Engineer: The target is the chaperone NapD from Xanthomonadales: MGLRRLGIPDDRRATGCAVVNWHIASLVVRCHPDRTAALRAHFDRAPECCVRAAENGRLVLLVEGENEFLLADRFEAIRATPGVLAADLVHHEIDTDEVADDLHAP

The starting minibinder, our first template, is: MSEEALLTREERIKLRRLRAGSAALMKLFKEAGGGDRASFEKALKLVDDPEQREYFKRQIERYFQ

Co-folded model of the target and the binder:
């Protein structure tokens, strides 16, 4: 099960191995109900996000990145997308990879 | 050792994706519906990713226990 199975572009495989911190966030995006299918299709093509649900003017998106500035750029790109009325951050987690610095492994 | 110490980075990130997605799904359907079981069961059918759908299903089951 790789990143492609979860809807994340494959180039993140190398990024996930190379960086200490990896950020994962979820958003609810709102639009007019008539625009839902078109926005879903748009976001399905976008490398910066992954759609988990889309119905009746609402979409759930995941965004990921190596730092908070990249996440902010991706949020702004989503908010600036034509047809998006609002985008709200719901949940944000950071995974810390200590493999390179983990000298305490049993 | 904790259970998290047994997970690879890929497995940890997968769990974080599932939690983040479920939190957003929960928020979306509480705002749109009455927060009742029928509303959440309808929401499950809208989730395309089978792992996300199964994780959210377990969240719903625990919520209405």
């Amino acid at each position: 099960m790789g990143l492609r199975r979860l809807g994340i572009p494959d180039d993140r495989r190398a990024t996930g191995c190379a960086v200490v911190n990896w950020h994962i966030a979820s958003l609810v995006v709102r639009c007019h109900p008539d625009r839902t299918a078109a926005l879903r299709a748009h976001f399905d093509r976008a490398p910066e996000c992954c759609v988990r649900a889309a119905e009746n003017g609402r979409l759930v998106l995941l965004v990921e990145g190596e730092n908070e500035f990249l996440l902010a750029d991706r949020f702004e790109a989503i908010r600036a997308t034509p047809g998006v009325l609002a985008a709200d951050l719901v949940h944000h987690e950071i995974d810390t990879d200590e493999v390179a610095d983990d000298l305490h492994a049993p | 050792m904790s259970e998290e110490a047994l997970l690879t980075r890929e497995e940890r990130i997968k769990l974080r994706r599932l939690r983040a997605g479920s939190a957003a799904l929960m928020k979306l359907f509480k705002e749109a519906g009455g927060g009742d079981r029928a509303s959440f069961e309808k929401a499950l059918k809208l989730v395309d990713d089978p792992e996300q759908r199964e994780y959210f299903k377990r969240q719903i089951e625990r919520y209405f226990q």

Analyst: Every structure and binding outcome here is a prediction, and none is a measurement.

Engineer: Take I13D and A23M in the binder's first helix, where I13 rests against target W22 and D95, and A23 against target H91. Does binding improve over the template?

Analyst: No, predicted binding declines sharply, and no reliable pose emerges. Aspartate beside target D95 could bring repulsion, though the methionine may also contribute.

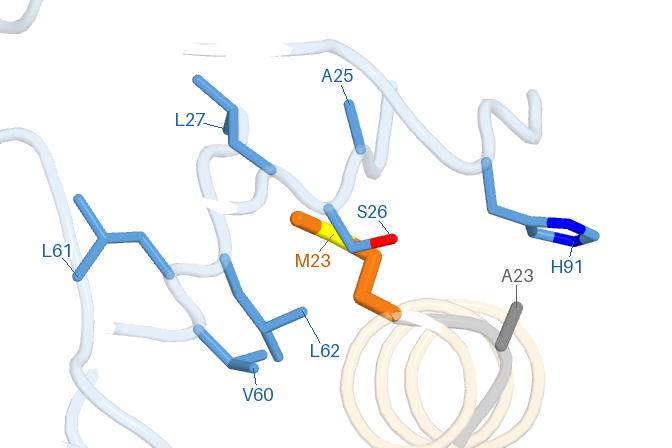
A23M laid onto the template's pose near target S26, V60 and H91, with the old side chain gray, the new one orange and target residues blue. Only one of the repeated predictions is pictured each time, with dashes for its possible hydrogen bonds; the text goes by what most predictions agree on, which may be fewer bonds.

Engineer: Characterise R9K, R19I and L28A. Binder R9 hydrogen-bonds to the target backbone and pairs with target D95 and D97, R19 pairs with target E93, and L28 lies against target R58.

Analyst: Strongly unfavourable in the prediction, with no trustworthy placement. Lysine keeps the charge but offers fewer hydrogen bonds than arginine, isoleucine cannot form a salt bridge, and alanine has little reach. Any could matter.

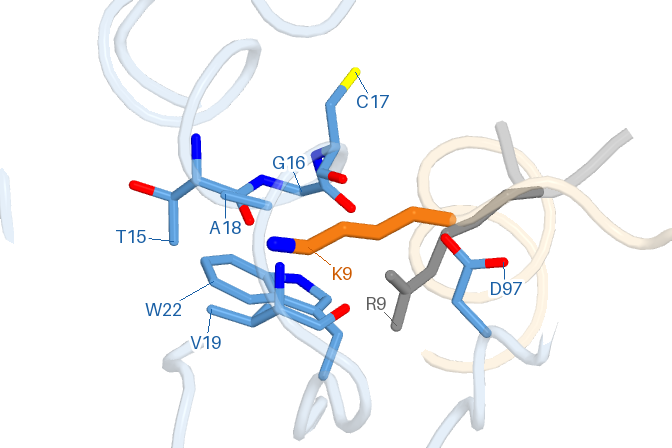
R9K laid onto the template's pose near target V19, W22 and D97.

Engineer: Binder R17 lies across target I24 and L62 and forms a salt bridge with E64, while binder L25 touches target V60. Does binding survive R17Y and L25Y intact?

Analyst: No, it is predicted to weaken greatly. Y17 hydrogen-bonds to target E64, and Y25 reaches target R52 and A53, but the salt bridge goes, as does binder Q52's hydrogen bond to target R52. The added contacts apparently cannot compensate.

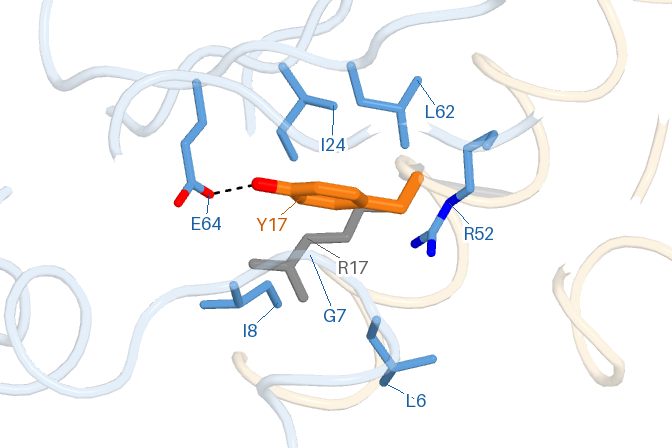
R17Y among target G7, I24, L62 and E64.

Engineer: Is binding gained or reduced with R17K, A23Y and A24V? Besides R17 at target E64 and A23 at target H91, this involves A24, which sits against target V60 and V90.

Analyst: Greatly reduced, by prediction. K17 keeps the salt bridge but approaches positively charged target R52. Binder L25 and K27 lose their contacts with target V60 and V90, so the bulkier residues may be pushing the helix away.

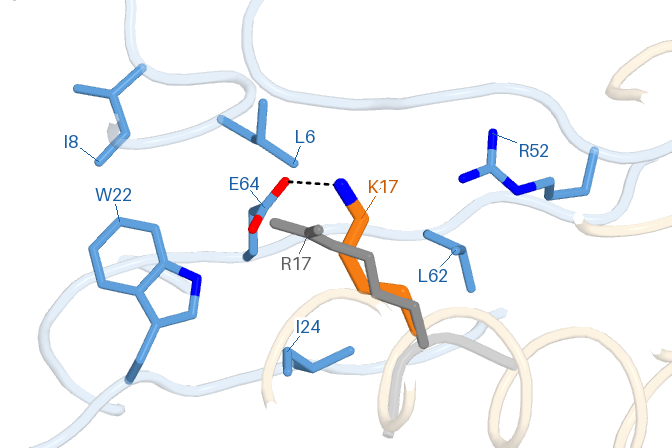
R17K near target I24, R52, L62 and E64.

Engineer: Binder L46, in the second helix, touches target E55, and Q52, in the third, hydrogen-bonds to target R52. Do L46S and Q52N improve binding?

Analyst: No, modelled binding falls steeply. The pose shifts, and both shorter side chains only graze their partners, which suggests that reach matters at one or both positions.

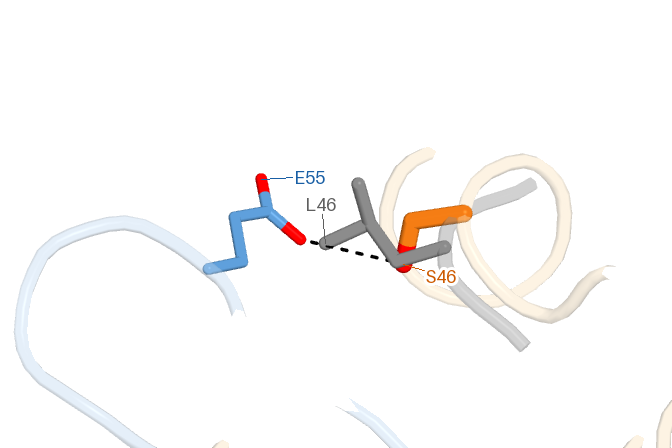
L46S beside target E55.

Engineer: What is the effect of R17Y with L25V, changing the binder's contacts with target I24, L62 and E64, and with V60?

Analyst: Unfavourable: predicted binding suffers. Y17 again trades the salt bridge for a hydrogen bond, while V25 stays against target V60. The loss is smaller than with L25Y, so valine seems to fit better there than tyrosine.

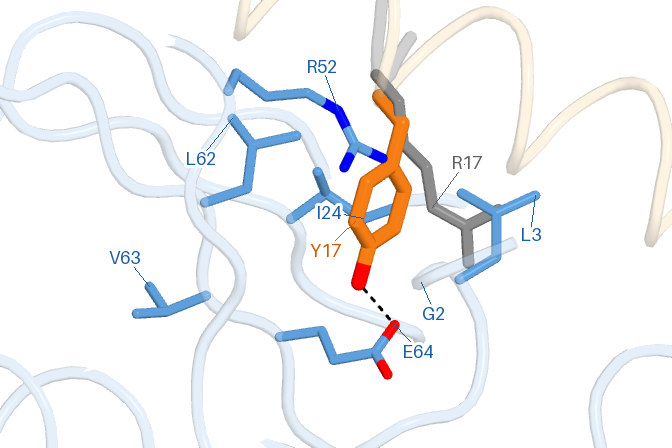
R17Y among target L3, I24, L62 and E64.

Engineer: Does binding survive E10Y and R17T? Binder E10 has no lasting target contact, whereas R17 pairs with target E64.

Analyst: No, it weakens drastically in the prediction, leaving the pose uncertain. Threonine lacks arginine's length and charge, a plausible cause, although E10Y cannot be excluded.

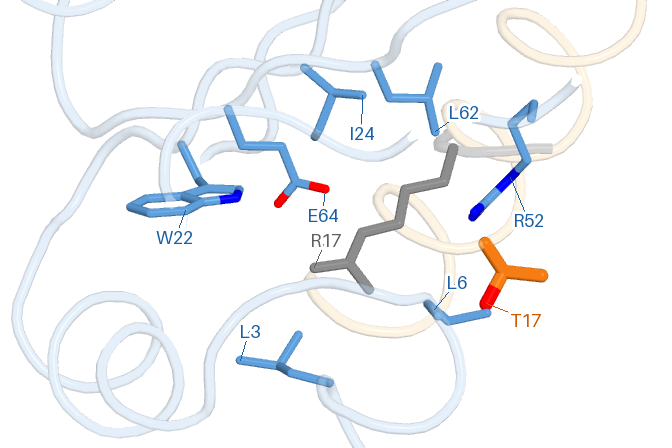
R17T laid onto the template's pose near target I24, L62 and E64.

Engineer: Binder R16 pairs with target E93 and D95 and hydrogen-bonds to the I94 backbone. Its neighbours I13 and R17 touch target W22 and E64, respectively. Is binding gained or reduced with I13Q, R16S and R17S?

Analyst: It is predicted to be much reduced. The binder shifts, none of the new residues holds a contact, and even binder R9 loses its hydrogen bonds to the target backbone. This stretch probably anchors the helix.

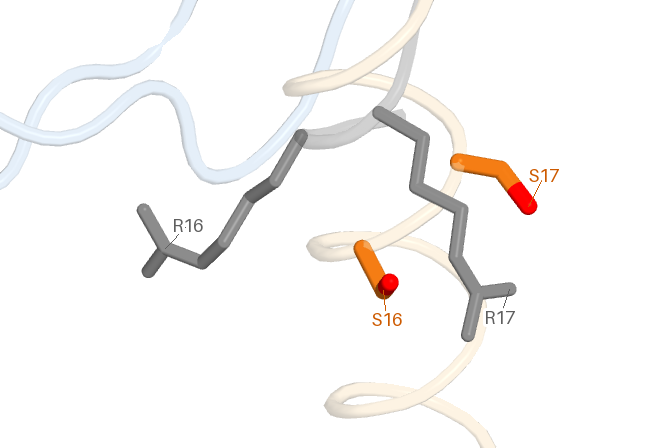
R16S and R17S, with the old binder laid onto the new pose and no target residue close enough to draw.

Engineer: Do R17Y, A20F and L28Q improve on the template? R17 and L28 meet target E64 and R58, while A20 touches target H91 and hydrogen-bonds through its backbone to target S26.

Analyst: No, computed binding drops a long way, without a dependable pose. That backbone bond requires a close approach, which phenylalanine might obstruct, but the other substitutions cloud the cause.

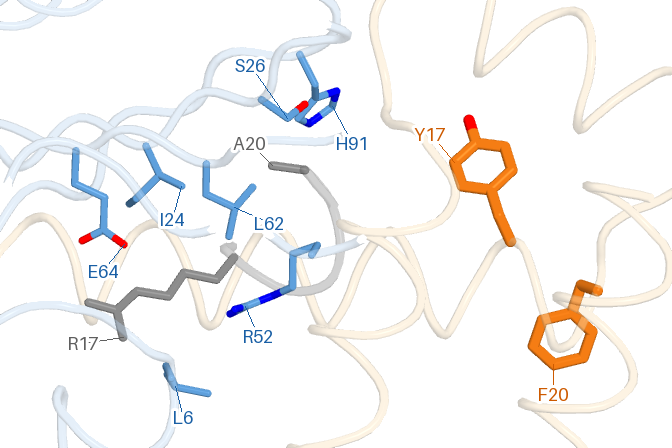
R17Y and A20F laid onto the template's pose near target S26, E64 and H91.

Engineer: Characterise L28M and G33H. Binder L28 touches target R58, and G33, in the loop after the first helix, has no regular partner.

Analyst: Favourable: predicted binding improves, and this becomes the template. M28 spreads across target V28, R58, L59 and V60, and H33 hydrogen-bonds to target E55. Flexible methionine seems suited to this largely nonpolar patch, while histidine adds a polar link. Either or both could explain the gain.

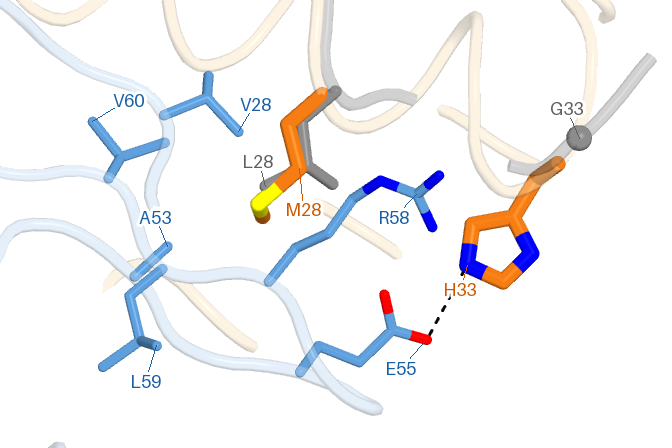
L28M and G33H near target V28, E55, R58 and V60.

Engineer: Does binding survive S2N, K27V and A32L intact? Binder S2 makes no stable contact, K27 touches target V90, and A32 just brushes target E55 and R58.

Analyst: Yes, predicted binding is about the same, so the template stays. V27 adds target V28, and L32 settles against target E55, N56 and R58. Binder R9 loses its salt bridge to target D97, which might offset the extra packing.

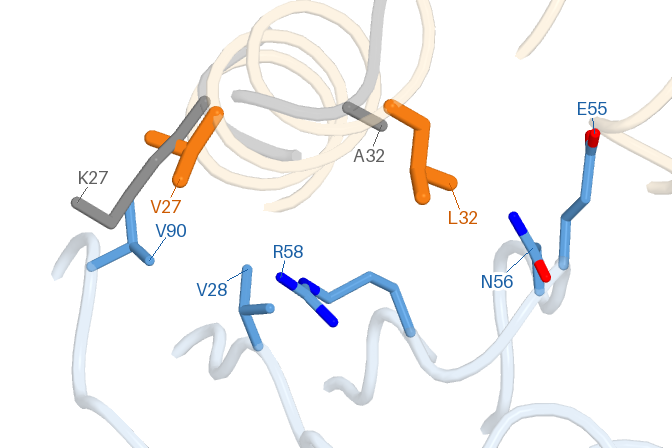
A32L and K27V near target V28, E55, N56, R58 and V90.

Engineer: Is binding gained or reduced with E31L, L46R and D49Q? In the template, E31 grazes target R58, L46 touches target E55, and loop residue D49 touches target R52.

Analyst: Heavily reduced in the prediction, with no credible pose. Removing two acids and adding an arginine may disfavour a surface bearing target R52 and R58, but the individual effects are unresolved.

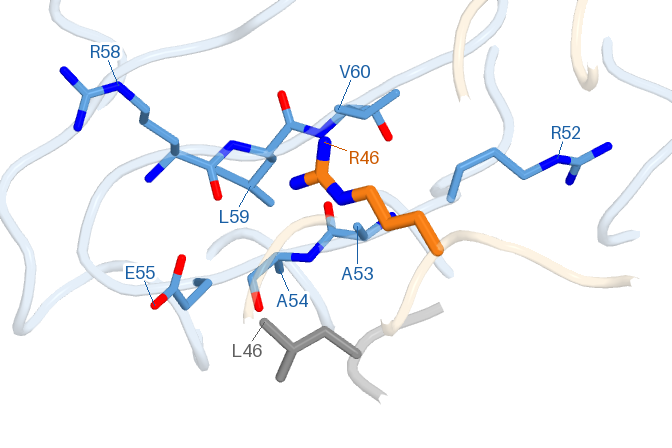
L46R laid onto the template's pose near target R52, E55 and R58.

Engineer: Do K27V and A32L alone improve binding, replacing the lysine at target V90 and the alanine near target E55 and R58?

Analyst: No, predicted binding is on a par, and neither is kept. The same new contacts form, this time without losing R9's salt bridge. That loss therefore seems a poor explanation for the earlier tie, and S2N appears immaterial.

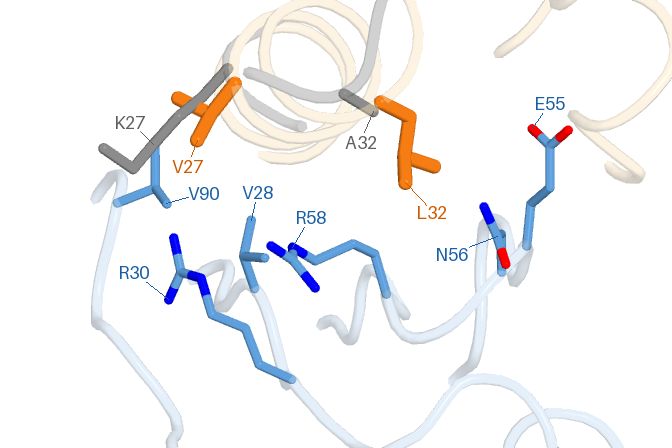
A32L and K27V near target V28, R30, E55, N56, R58 and V90.

Engineer: Characterise I13S, A20G and L46V. Binder I13 now touches target W22, I24 and D95, A20 meets target S26 and H91, and L46 meets target E55.

Analyst: Unfavourable: modelled binding suffers. S13 scarcely reaches its partners and G20 loses target H91, though V46 still touches target E55. Binder R9 also loses bonds to target V20 and D95, suggesting that thinner packing loosens the neighbouring polar contacts.

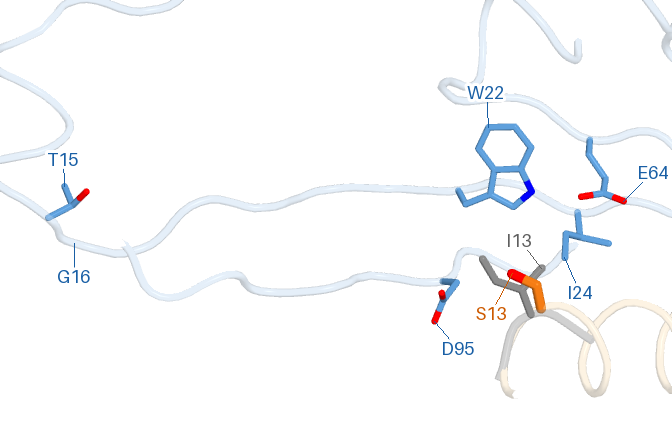
I13S near target W22, I24 and D95.

Engineer: Does binding survive R17L, A20P and A32V? These replace the binder's partner for target E64, its backbone link to target S26, and its light contact with target E55 and R58.

Analyst: No, it is predicted to weaken severely, and the placement is unreliable. Leucine cannot form the salt bridge and proline tends to disrupt helices, so there are at least two plausible causes.

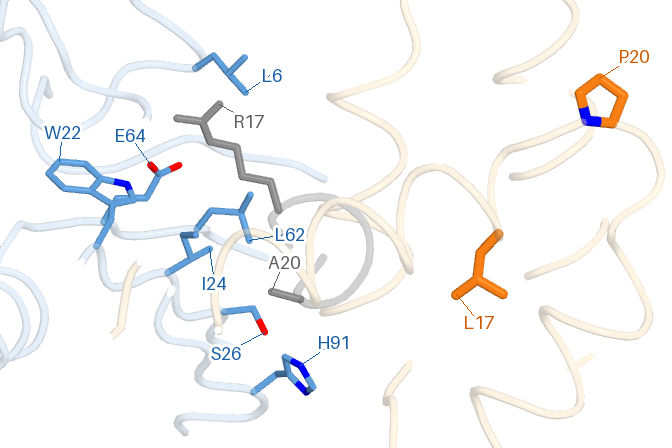
R17L and A20P laid onto the template's pose near target S26, E64 and H91.

Engineer: Is binding gained or reduced with L18N, A32L and E41M? Binder L18 and second-helix E41 have no consistent target contacts, and A32 skims target E55 and R58.

Analyst: Gained, according to the prediction, and all three enter the template. L32 lies against target E55, N56 and R58, and binder E31 forms a salt bridge with target R58. N18 and M41 remain out of contact. Since A32L brings no gain alongside K27V, the contacts do not fully explain this result, and leucine cannot take sole credit.

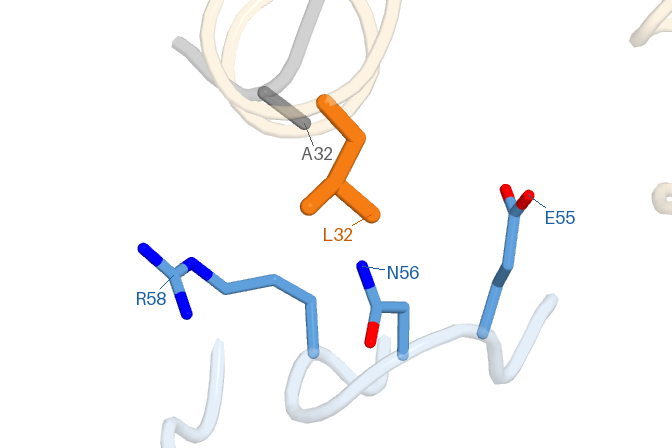
A32L against target E55, N56 and R58.

Engineer: Do S2N, T8S and L46R improve binding? Of the old binder residues, only L46 has a regular partner, target E55.

Analyst: No, computed binding is comparable, and the template stands. R46 keeps that contact and adds a salt bridge, while N2 and S8 stay clear. An exposed charge pair may gain little because it competes with water.

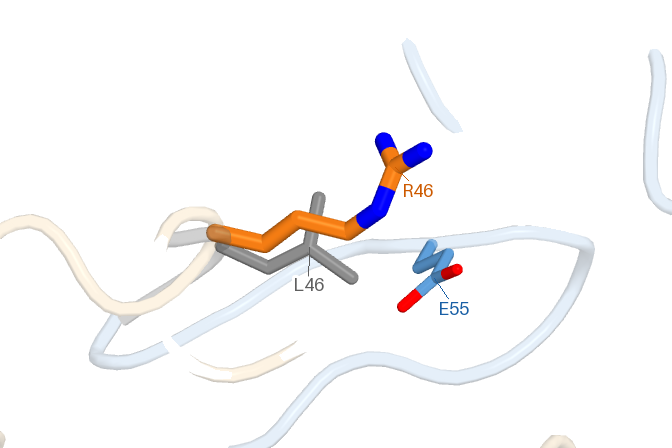
L46R beside target E55.

Engineer: What is the effect of S22A with L46R? Binder S22 has no persistent contact, and L46 touches target E55.

Analyst: Neutral: predicted binding is essentially unaltered, so neither is carried forward. The salt bridge to target E55 forms again without evident benefit, suggesting that leucine and arginine serve about equally here.

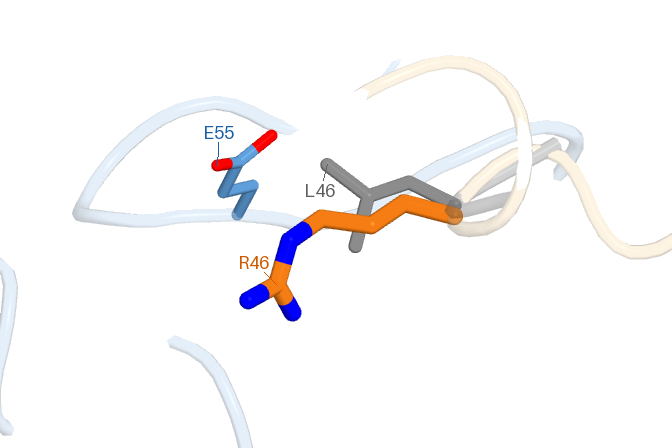
L46R next to target E55.

Engineer: Which design is best overall?

Analyst: The template carrying L18N, L28M, A32L, G33H and E41M, which has a confidently modelled interface and better predicted binding than the start: MSEEALLTREERIKLRRNRAGSAALMKMFKELHGGDRASFMKALKLVDDPEQREYFKRQIERYFQ

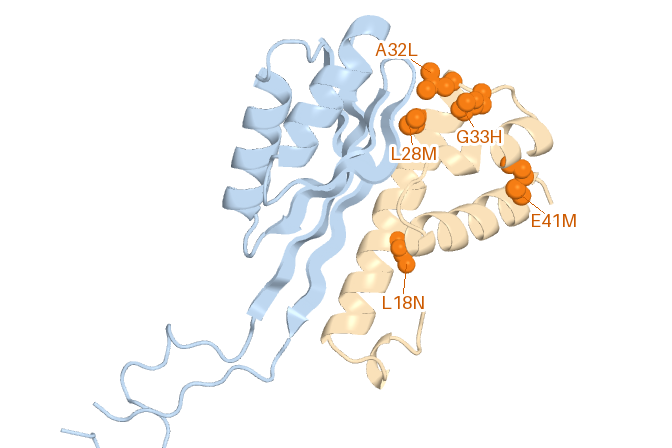
The final complex, with the target pale blue, the binder pale orange and side chains that differ from the start as orange spheres.

Engineer: What does this target want from a binder?

Analyst: The predictions favour a helix presenting arginines at 9, 12, 16, 17 and 19 to target E64, E93, D95 and D97, with isoleucine at 13 against target W22 and I24. Small residues at binder positions 20, 23 and 24 appear to let that helix lie close to target S26, V60, V90 and H91, with an aliphatic residue at 25.

Further along, the favoured combination is binder M28, E31, L32 and H33 around target E55 and R58. Binder position 46 accepts leucine or arginine, while D48 pairs with target R40, and D49 and Q52 meet target R52.

The predictions argue against replacing binder R17, putting small or polar residues at 13, crowding the small positions, or shortening 46 and 52 together. These substitutions all come with others, so each warning is an inference.